# A nanobody interface on a charged face of a VTC domain

A site crowded with arginines and lysines poses a chemical problem: a binder that covers these groups displaces their water and has to compensate for it. The target here, a VTC domain-containing protein from Bacteroidota (possibly one domain of it), carries such residues on its strands, among aromatic and aliphatic side chains and beside a helix with acidic groups. All structures and outcomes below are computational predictions, and none comes from an experiment.

Target sequence: MFINLPIEPQLSRFTPITLDEMEKVRLMNRIDTKFITNSTNWLHLLPCFGKDYLVQEVMGRRIASYHTIYYDTPHNAMYLAHHNGKKSREKIRIREYADTRQTFLEIKDKSNKGRTDKKRVLLPETRQVICPADNDFLSRHTLFETDELRPCLENYFERVTLVNRDKTERLTIDTNIRFRNLHTGREQSLPDLVIIELKQDGNCPSLARQLLADHHIHPGGFSKFCIGSVLTDPALKQNRFKPILIQINKTLNYELFS

Starting nanobody: EVQLVESGGGLVQPGGSLRLSCTASGMIDYIYDRGWYRQAPGNQRELAATIDTYGDPSYADSVKGRFTISRDKNTVYLQMNSLKPEDTAVYYCHLVKDLGDDLIRAYWGQGTQVTVSS

Predicted complex (target, then binder):
Amino acid sequence: MFINLPIEPQLSRFTPITLDEMEKVRLMNRIDTKFITNSTNWLHLLPCFGKDYLVQEVMGRRIASYHTIYYDTPHNAMYLAHHNGKKSREKIRIREYADTRQTFLEIKDKSNKGRTDKKRVLLPETRQVICPADNDFLSRHTLFETDELRPCLENYFERVTLVNRDKTERLTIDTNIRFRNLHTGREQSLPDLVIIELKQDGNCPSLARQLLADHHIHPGGFSKFCIGSVLTDPALKQNRFKPILIQINKTLNYELFS
Amino acid sequence: EVQLVESGGGLVQPGGSLRLSCTASGMIDYIYDRGWYRQAPGNQRELAATIDTYGDPSYADSVKGRFTISRDKNTVYLQMNSLKPEDTAVYYCHLVKDLGDDLIRAYWGQGTQVTVSS
């Protein structure tokens, strides 16, 4: 049984910010930091943001839902590039934005200069698979051939987005994180795991950074693709992910693997 | 919020030309791409043409060489030449905004009918 903490009453106390209002905000000199924590700690932290933060509301909802299918080669080329720390690496995914019922095929490409480039194409509402109609898009944006790509990992999560009133920082808080491996058939749910990503203007003080530190929430790198793959496929090489897996076990106070 | 208004559809004889327009109101920064999908009766909606933020077009194989997509501020155009009966469909303008951090949204127009018939 998965226990979802009821955060909606607490979220209703926040002033909303609309997507249109978000379009008028631009962060300069941006610093991005990821953190992990558990649901109990997050529930205690959430009210501390109080009147200083706005909650994103889209189509009347303050909690957004995401469904993702990751693609890789049969020999896990993209997974291995990430695991081995290659500076030039890609992710290819189909992601549904459930609140708007919109689905995109996305290629996220990180270059050896650290620059991230993301390419997208909108898919018909009912399609969640790569098909021949996507060949022109794929051939333009990736060196992987379309007939090499197979769906490998399915992911679901929910997201709350907070913005401070000065619009110098944003937080995304991902909860209800679930994985299904499309090769092994193994599933893994992480109902108590909370991932926070703080995006801040480096030239401004950060109340969010202070609040996270006060609650003993420390930075931790987390890739849903990589960790979801490791947790659902025991045959994968995983030695370089051992520190973050240990941090997750410690954060959740139970053993997800042995 | 973005509203998309298409115009330029209609009835044309085979071999003829039409120019579709789609004007966005309320539009500001962060446009990732724009373009046209089409849907013939009984078929799924399919991509006809897109143009990205850098001005790079992409076309479905069935229209390549005959259709040309272009843009001007808040308006995207589809020049359709050498029209065939198979081009008969409702043409939908689309626009994608990407605000970063997985804040991405697509918008659709109401559609404009194109009919290619003698």
């Amino acid at each position: 049984m998965f226990i979802n903490l009821p955060i909606e009453p607490q979220l209703s106390r926040f002033t909303p910010i609309t997507l249109d209002e978000m379009e008028k905000v631009r962060l300069m000199n941006r610093i991005d930091t990821k953190f992990i924590t558990n649901s109990t700690n997050w529930l205690h932290l959430l009210p501390c943001f109080g009147k200083d933060y706005l909650v994103q509301e889209v189509m009347g909802r303050r909690i957004a839902s995401y469904h993702t299918i990751y693609y890789d080669t049969p020999h896990n080329a993209m997974y291995l590039a990430h695991h081995n720390g290659k500076k030039s690496r890609e992710k290819i995914r189909i992601r549904e934005y459930a609140d708007t019922r919109q689905t995109f095929l996305e290629i996220k490409d990180k270059s050896n200069k650290g620059r991230t480039d993301k390419k997208r194409v909108l898919l018909p509402e009912t399609r969640q698979v790569i098909c021949p109609a996507d060949n022109d898009f794929l051939s333009r944006h990736t060196l992987f051939e379309t007939d090499e790509l197979r769906p490998c990992l399915e992911n679901y999560f929910e997201r709350v987005t907070l913005v401070n009133r000065d619009k110098t920082e944003r937080l995304t808080i991902d909860t209800n994180i679930r994985f299904r491996n499309l090769h092994t058939g193994r599933e893994q749910s992480l109902p108590d795991l909370v991932i926070i990503e703080l995006k801040q203007d480096g030239n401004c003080p950060s109340l969010a950074r202070q609040l996270l530190a006060d609650h003993h929430i420390h930075p931790g790198g987390f890739s849903k693709f990589c960790i979801g793959s490791v947790l659902t496929d025991p045959a994968l090489k995983q030695n370089r992910f051992k520190p973050i897996l240990i941090q997750i076990n410690k954060t959740l106070n139970y053993e997800l693997f042995s | 919020e973005v509203q998309l208004v298409e115009s330029g559809g209609g009835l044309v004889q085979p071999g003829g030309s039409l120019r579709l327009s789609c004007t966005a109101s309320g539009m500001i920064d962060y446009i990732y791409d724009r373009g046209w999908y089409r849907q013939a009766p009984g078929n799924q909606r399919e991509l006809a043409a897109t143009i990205d933020t850098y001005g790079d077009p992409s076309y479905a194989d069935s229209v390549k060489g005959r259709f040309t997509i272009s843009r001007d501020k808040n308006t995207v155009y589809l020049q359709m030449n050498s029209l065939k009966p198979e081009d008969t469909a409702v043409y939908y303008c689309h626009l994608v905004k990407d605000l970063g951090d997985d804040l991405i949204r697509a918008y659709w127009g109401q559609g404009t009918q194109v009919t290619v018939s003698s």

Numbering is sequential along each chain and follows no antibody scheme. Every mutation is in the binder, and each round is compared with the current lead, initially the starting nanobody.

## The CDR3 loop and nearby CDR1

Round 1 tests L103M+I104F. Binder L103 only grazes target M22, Q56 and R170, while I104 rests against target Y97, F104 and R120. Predicted affinity decreases sharply. The variant has no reliable pose, so its contacts are unknown. A phenyl ring may crowd position 104, but the two mutations cannot be separated.

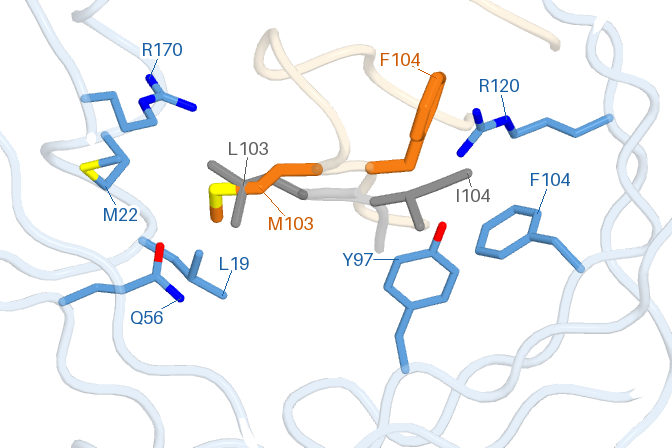
L103M+I104F near target L19, M22, Q56, Y97, F104, R120 and R170, with old side chains in gray, new ones in orange and target residues in blue. The close-ups each come from a single predicted structure, whose polar contacts are dashed; a bond that most other predictions lack is treated as absent in the text.

Round 2 combines D101Y+Y107V. Binder D101 forms salt bridges with target R30, R170 and K199 and a backbone hydrogen bond with R159, whereas Y107 just brushes target Q102. The pair is predicted to destabilize the complex severely, and no dependable pose emerges. Removing a carboxylate from a basic cluster is the likelier cause, although Y107V may contribute.

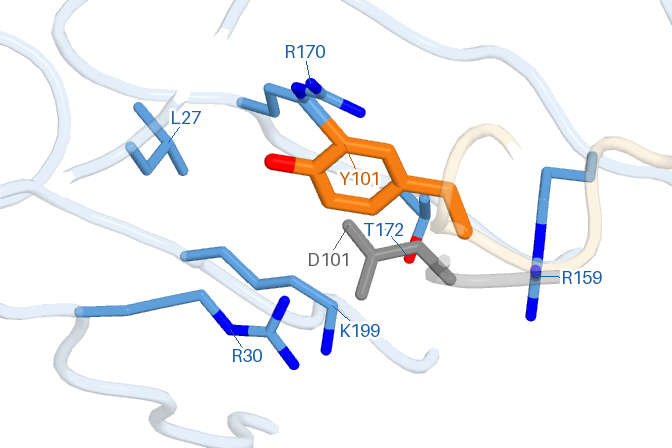
D101Y with target R30, R159, R170 and K199.

Round 3 makes Y30N+Y107P. Binder Y30, in CDR1, lies against target E23, and Y107 has only its marginal contact with target Q102. By the model, this variant is far less likely to bind. Its placement is again uncertain. Lost aromatic packing or a backbone constrained by proline could each be responsible.

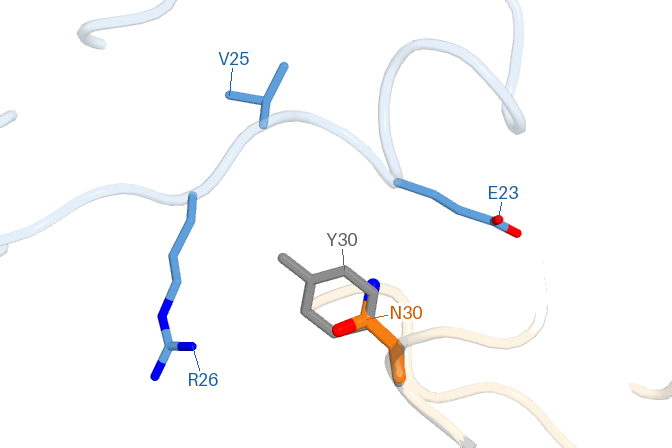
Y30N near target E23, V25 and R26, with the variant laid onto the earlier design's pose.

## Around the strand bearing target K119 and R120

Round 4 introduces Y54D in CDR2, where the tyrosine has no consistent contact with the target. Predicted affinity is essentially unchanged, and the starting design remains the lead. The aspartate finds no steady partner either, which probably explains the indifference in this pose.

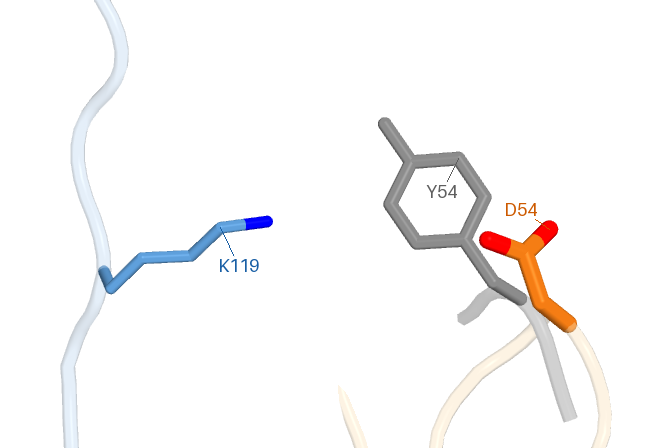
Y54D with target K119.

Round 5 pairs Y32N+I104L. Binder Y32 lies along target K119 and R120 and hydrogen-bonds to the R120 backbone, and I104 sits against target Y97, F104 and R120. The modelled interface improves, and the variant becomes the current lead. Binder N32 hydrogen-bonds to target R120, and L104 keeps the isoleucine's partners. Elsewhere, binder H94 gains packing with target L122 and the L99 backbone bonds to target R170, while binder E1, Y30 and D101 lose interactions with target D20, E23 and R30, respectively. Leucine may fit its site more comfortably, but these mixed changes single out neither mutation.

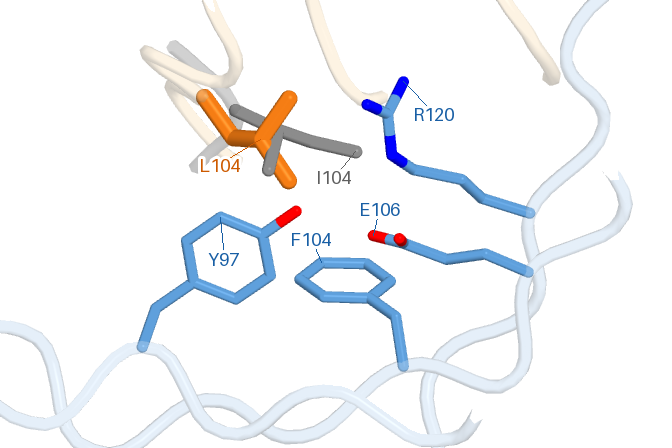
I104L with target Y97, F104, E106 and R120.

## Along CDR3

Round 6 tests D101W alone. In the current lead, binder D101 pairs with target R170 and K199, packs against T172 and bonds to R159 through its backbone, with the like-charged target E197 nearby. The modelled interface deteriorates drastically, leaving no credible pose. As in round 2, a large aromatic replaces the aspartate, which suggests that this basic site needs the charge, the small size or both.

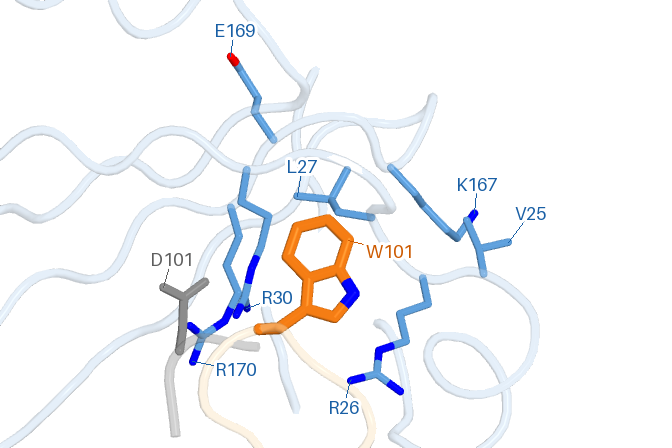
D101W near target L27, R30, K167, E169 and R170.

Round 7 makes A106N, at an alanine that now scarcely reaches target Q102. The mutation is predicted to stabilize the complex and is carried forward. Binder N106 packs against and hydrogen-bonds to target Q102, although binder R105 loses its packing with target E23. The amide probably supplies the reach and polarity that a methyl group lacks.

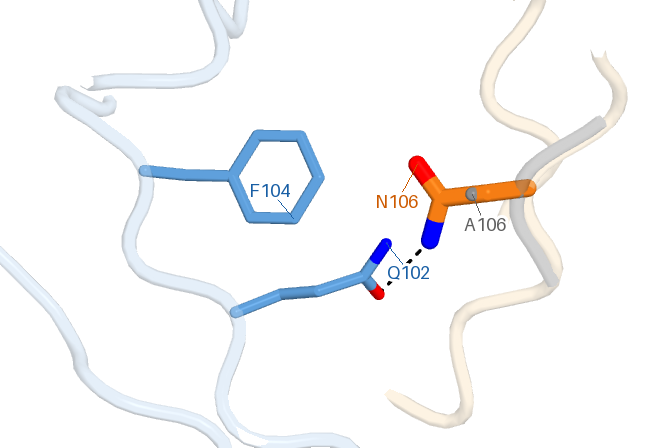
A106N with target Q102 and F104.

Round 8 combines D98E+L104F. Binder D98 forms salt bridges with target K118 and R120, and L104 contacts target Y97, F104 and R120. Predicted affinity decreases steeply. Both new residues keep those partners, apart from some packing on R120 at position 98. Binder G100 loses its backbone bond to target R170, and binder D102 trades target R120 for R159, while binder Y30 gains a bond to target R26. The larger side chains may displace the loop, with neither one's share established.

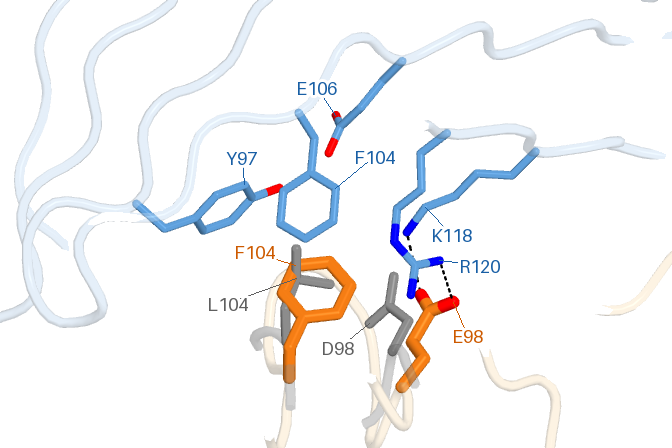
D98E+L104F with target Y97, F104, E106, K118 and R120.

Round 9 introduces G100S, where the glycine backbone hydrogen-bonds to target R170. The variant is less likely to bind, by the model. Serine packs against R170 without that bond, and new contact between binder L99 and target M22 does not make up the deficit. The loop may need a backbone conformation that glycine adopts more easily.

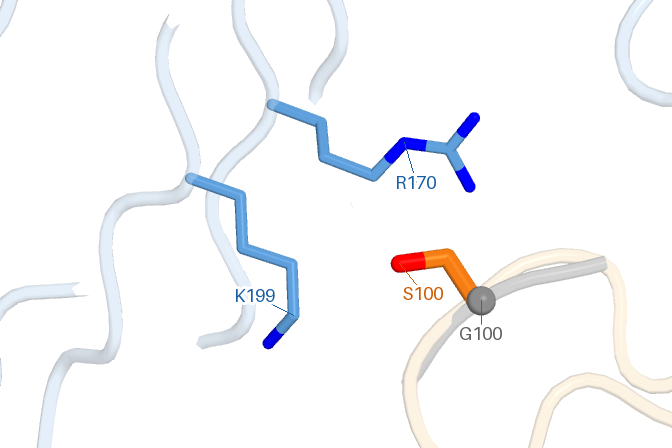
G100S with target R170 and K199.

## CDR2 and the neighbouring loops

Round 10 tests D52T+V96I. Binder D52 has a salt bridge with target K119, and V96 touches target F104. Predicted affinity increases markedly, giving a new lead with a shifted pose. Binder T52 packs against target V121, and I96 stays on target F104. Binder N32 takes over from D33 in bonding to the target R120 backbone, binder L47 moves from target V121 to L122, and binder Y37 loses its bond to the L122 backbone. Better nonpolar packing may outweigh the lost salt bridge, though the gain belongs to the pair and the new pose together.

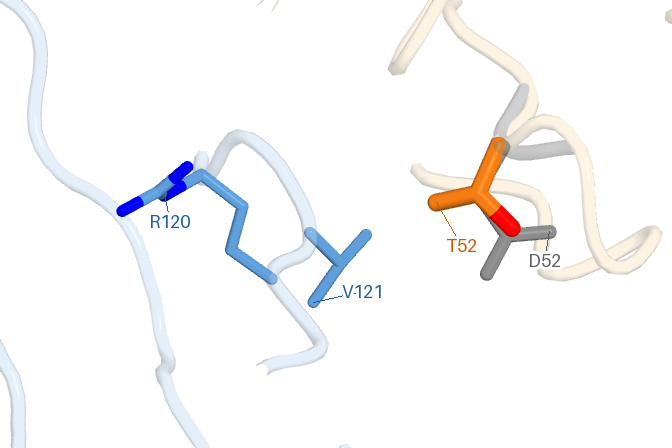
D52T near target R120 and V121, with the old binder laid onto the new pose.

Round 11 makes N32R+S58A. Binder N32 and S58 hydrogen-bond to the backbone of target R120 and L122, respectively. This combination is predicted to destabilize the complex. Binder R32 bonds to the target K118 backbone instead, bringing its positive charge close to R120, and A58 merely packs against target P124. Binder D61 gains a backbone bond to target E125, while Y37 loses packing with target L122. Charge repulsion and the missing hydroxyl are both plausible costs.

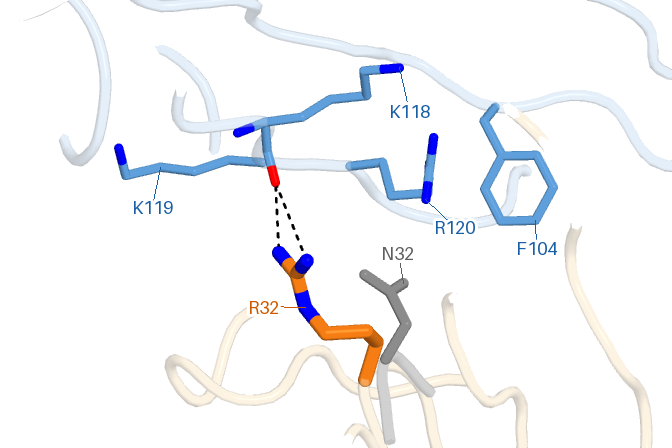
N32R with target F104, K118, K119 and R120.

Round 12 pairs D56Q+N106K. Binder D56 engages a target helix, packing against F137, forming a salt bridge with R140 and hydrogen-bonding to H141, while N106 bonds to target Q102. The modelled interface deteriorates greatly. Binder Q56 bonds only to the target A133 backbone, and K106 touches target Q102 without a hydrogen bond. The backbone bonds made by binder N32 and S58 also disappear. Both mutations remove a matched polar interaction, so either could drive the loss.

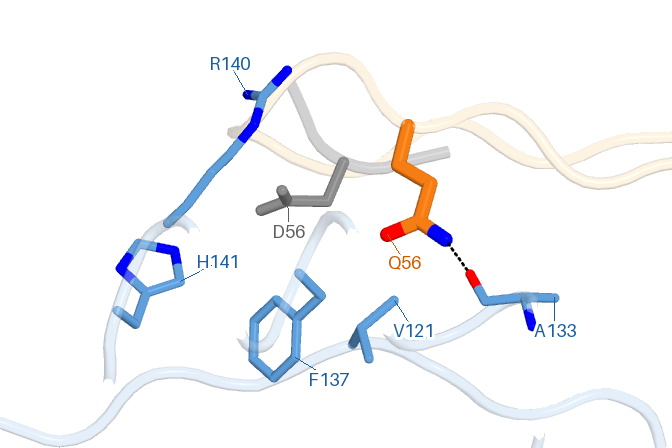
D56Q with target V121, A133, F137, R140 and H141.

## Charged positions in CDR3 and CDR2

Round 13 tests K97I+D98N. Binder K97 forms a salt bridge with target E23, and D98 forms one with target R120. By the model, the variant is much less likely to bind, and it cannot be placed with confidence. Neutralizing both residues probably removes charge pairs that position the loop.

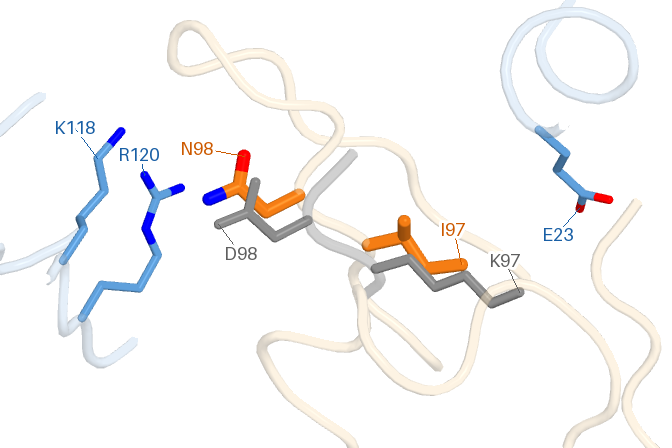
K97I+D98N with target E23, K118 and R120.

Round 14 makes D98E alone, lengthening the acid that pairs with target R120. Predicted affinity decreases by a wide margin. Binder E98 reaches both target K118 and R120, yet binder N32 and S58 lose their bonds to the target backbone. The extra methylene may push the binder out of register with that strand. It could also account for round 8, although that round used an earlier lead.

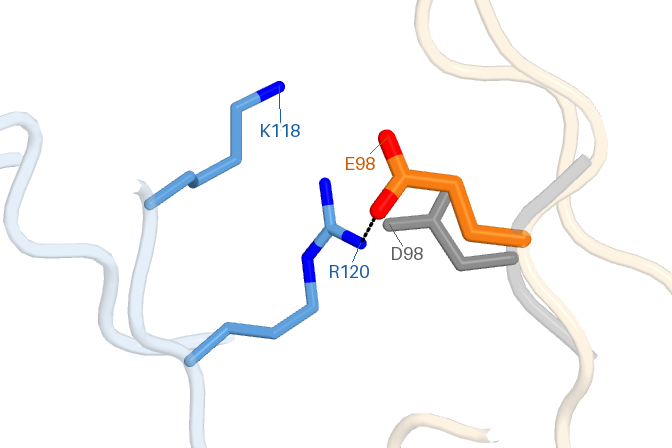
D98E with target K118 and R120.

Round 15 combines Y54D+P57T+L103I+R105H. Binder Y54 now rests against target K119 and H141, P57 has no steady partner, and L103 contacts target L19, M22 and Q56. Binder R105 packs against target L19, bonds to its backbone and forms salt bridges with D20 and E23. The set is predicted to stabilize the complex and becomes the lead.

Binder D54 forms a salt bridge with target K119 and still touches H141, while T57 grazes target V121. Binder I103 packs against target R170, and H105 stays on target L19 and hydrogen-bonds to D20. Binder L99 gains target M22, but G100 loses its bond to target R170 and D102 loses target Y66. Y54D, neutral in round 4, may help now that the shifted pose offers it a partner, but no mutation is isolated here.

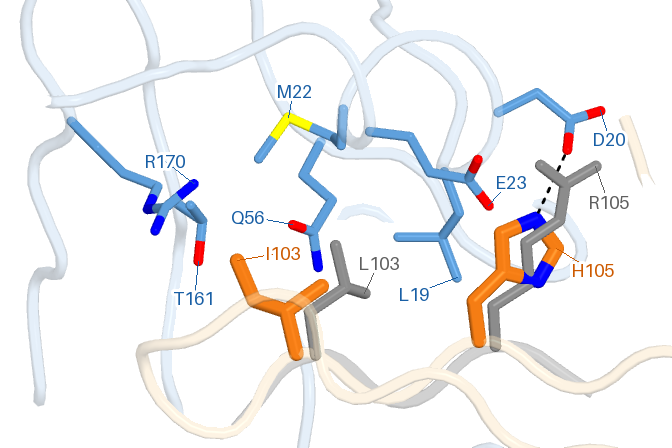
L103I+R105H with target L19, D20, M22, E23, Q56, T161 and R170.

## The whole interface

The best design overall is that of round 15, which carries Y32N+D52T+Y54D+P57T+V96I+L103I+I104L+R105H+A106N. Its modelled interface is confident, and its predicted affinity is far above that of the starting nanobody.

Final nanobody: EVQLVESGGGLVQPGGSLRLSCTASGMIDYINDRGWYRQAPGNQRELAATITTDGDTSYADSVKGRFTISRDKNTVYLQMNSLKPEDTAVYYCHLIKDLGDDILHNYWGQGTQVTVSS

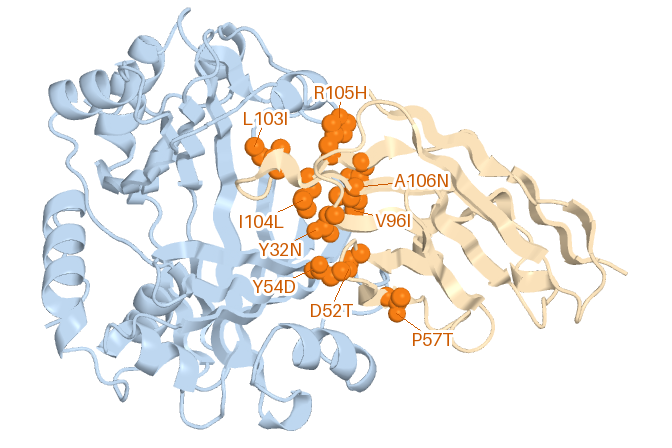
The whole final complex, with the target in pale blue, the binder in pale orange and side chains that differ from the start as orange spheres.

The predictions favor short acidic side chains in CDR3 facing the target's basic strands. Binder D98 pairs with target R120, D101 with target R30, R170 and K199, and D102, which was never mutated, with target R93, R95, K118, R120 and R159. Binder K97 supplies the opposite charge for target E23, and in CDR2, D54 and D56 meet target K119 and R140.

Around these charges, the favored design places aliphatic I96 and L104 against target F104 and threonine at 52 against target V121. Small polar residues provide hydrogen bonds: binder N32 and S58 to the backbone of target R120 and L122, and N106 to target Q102.

Single mutations argue against glutamate at binder position 98, tryptophan at 101 and serine in place of G100. Combined mutations also suggest, less firmly, avoiding tyrosine at 101, phenylalanine at 104, long basic residues at 32 or 106, and loss of charge at 56, 97 or 98.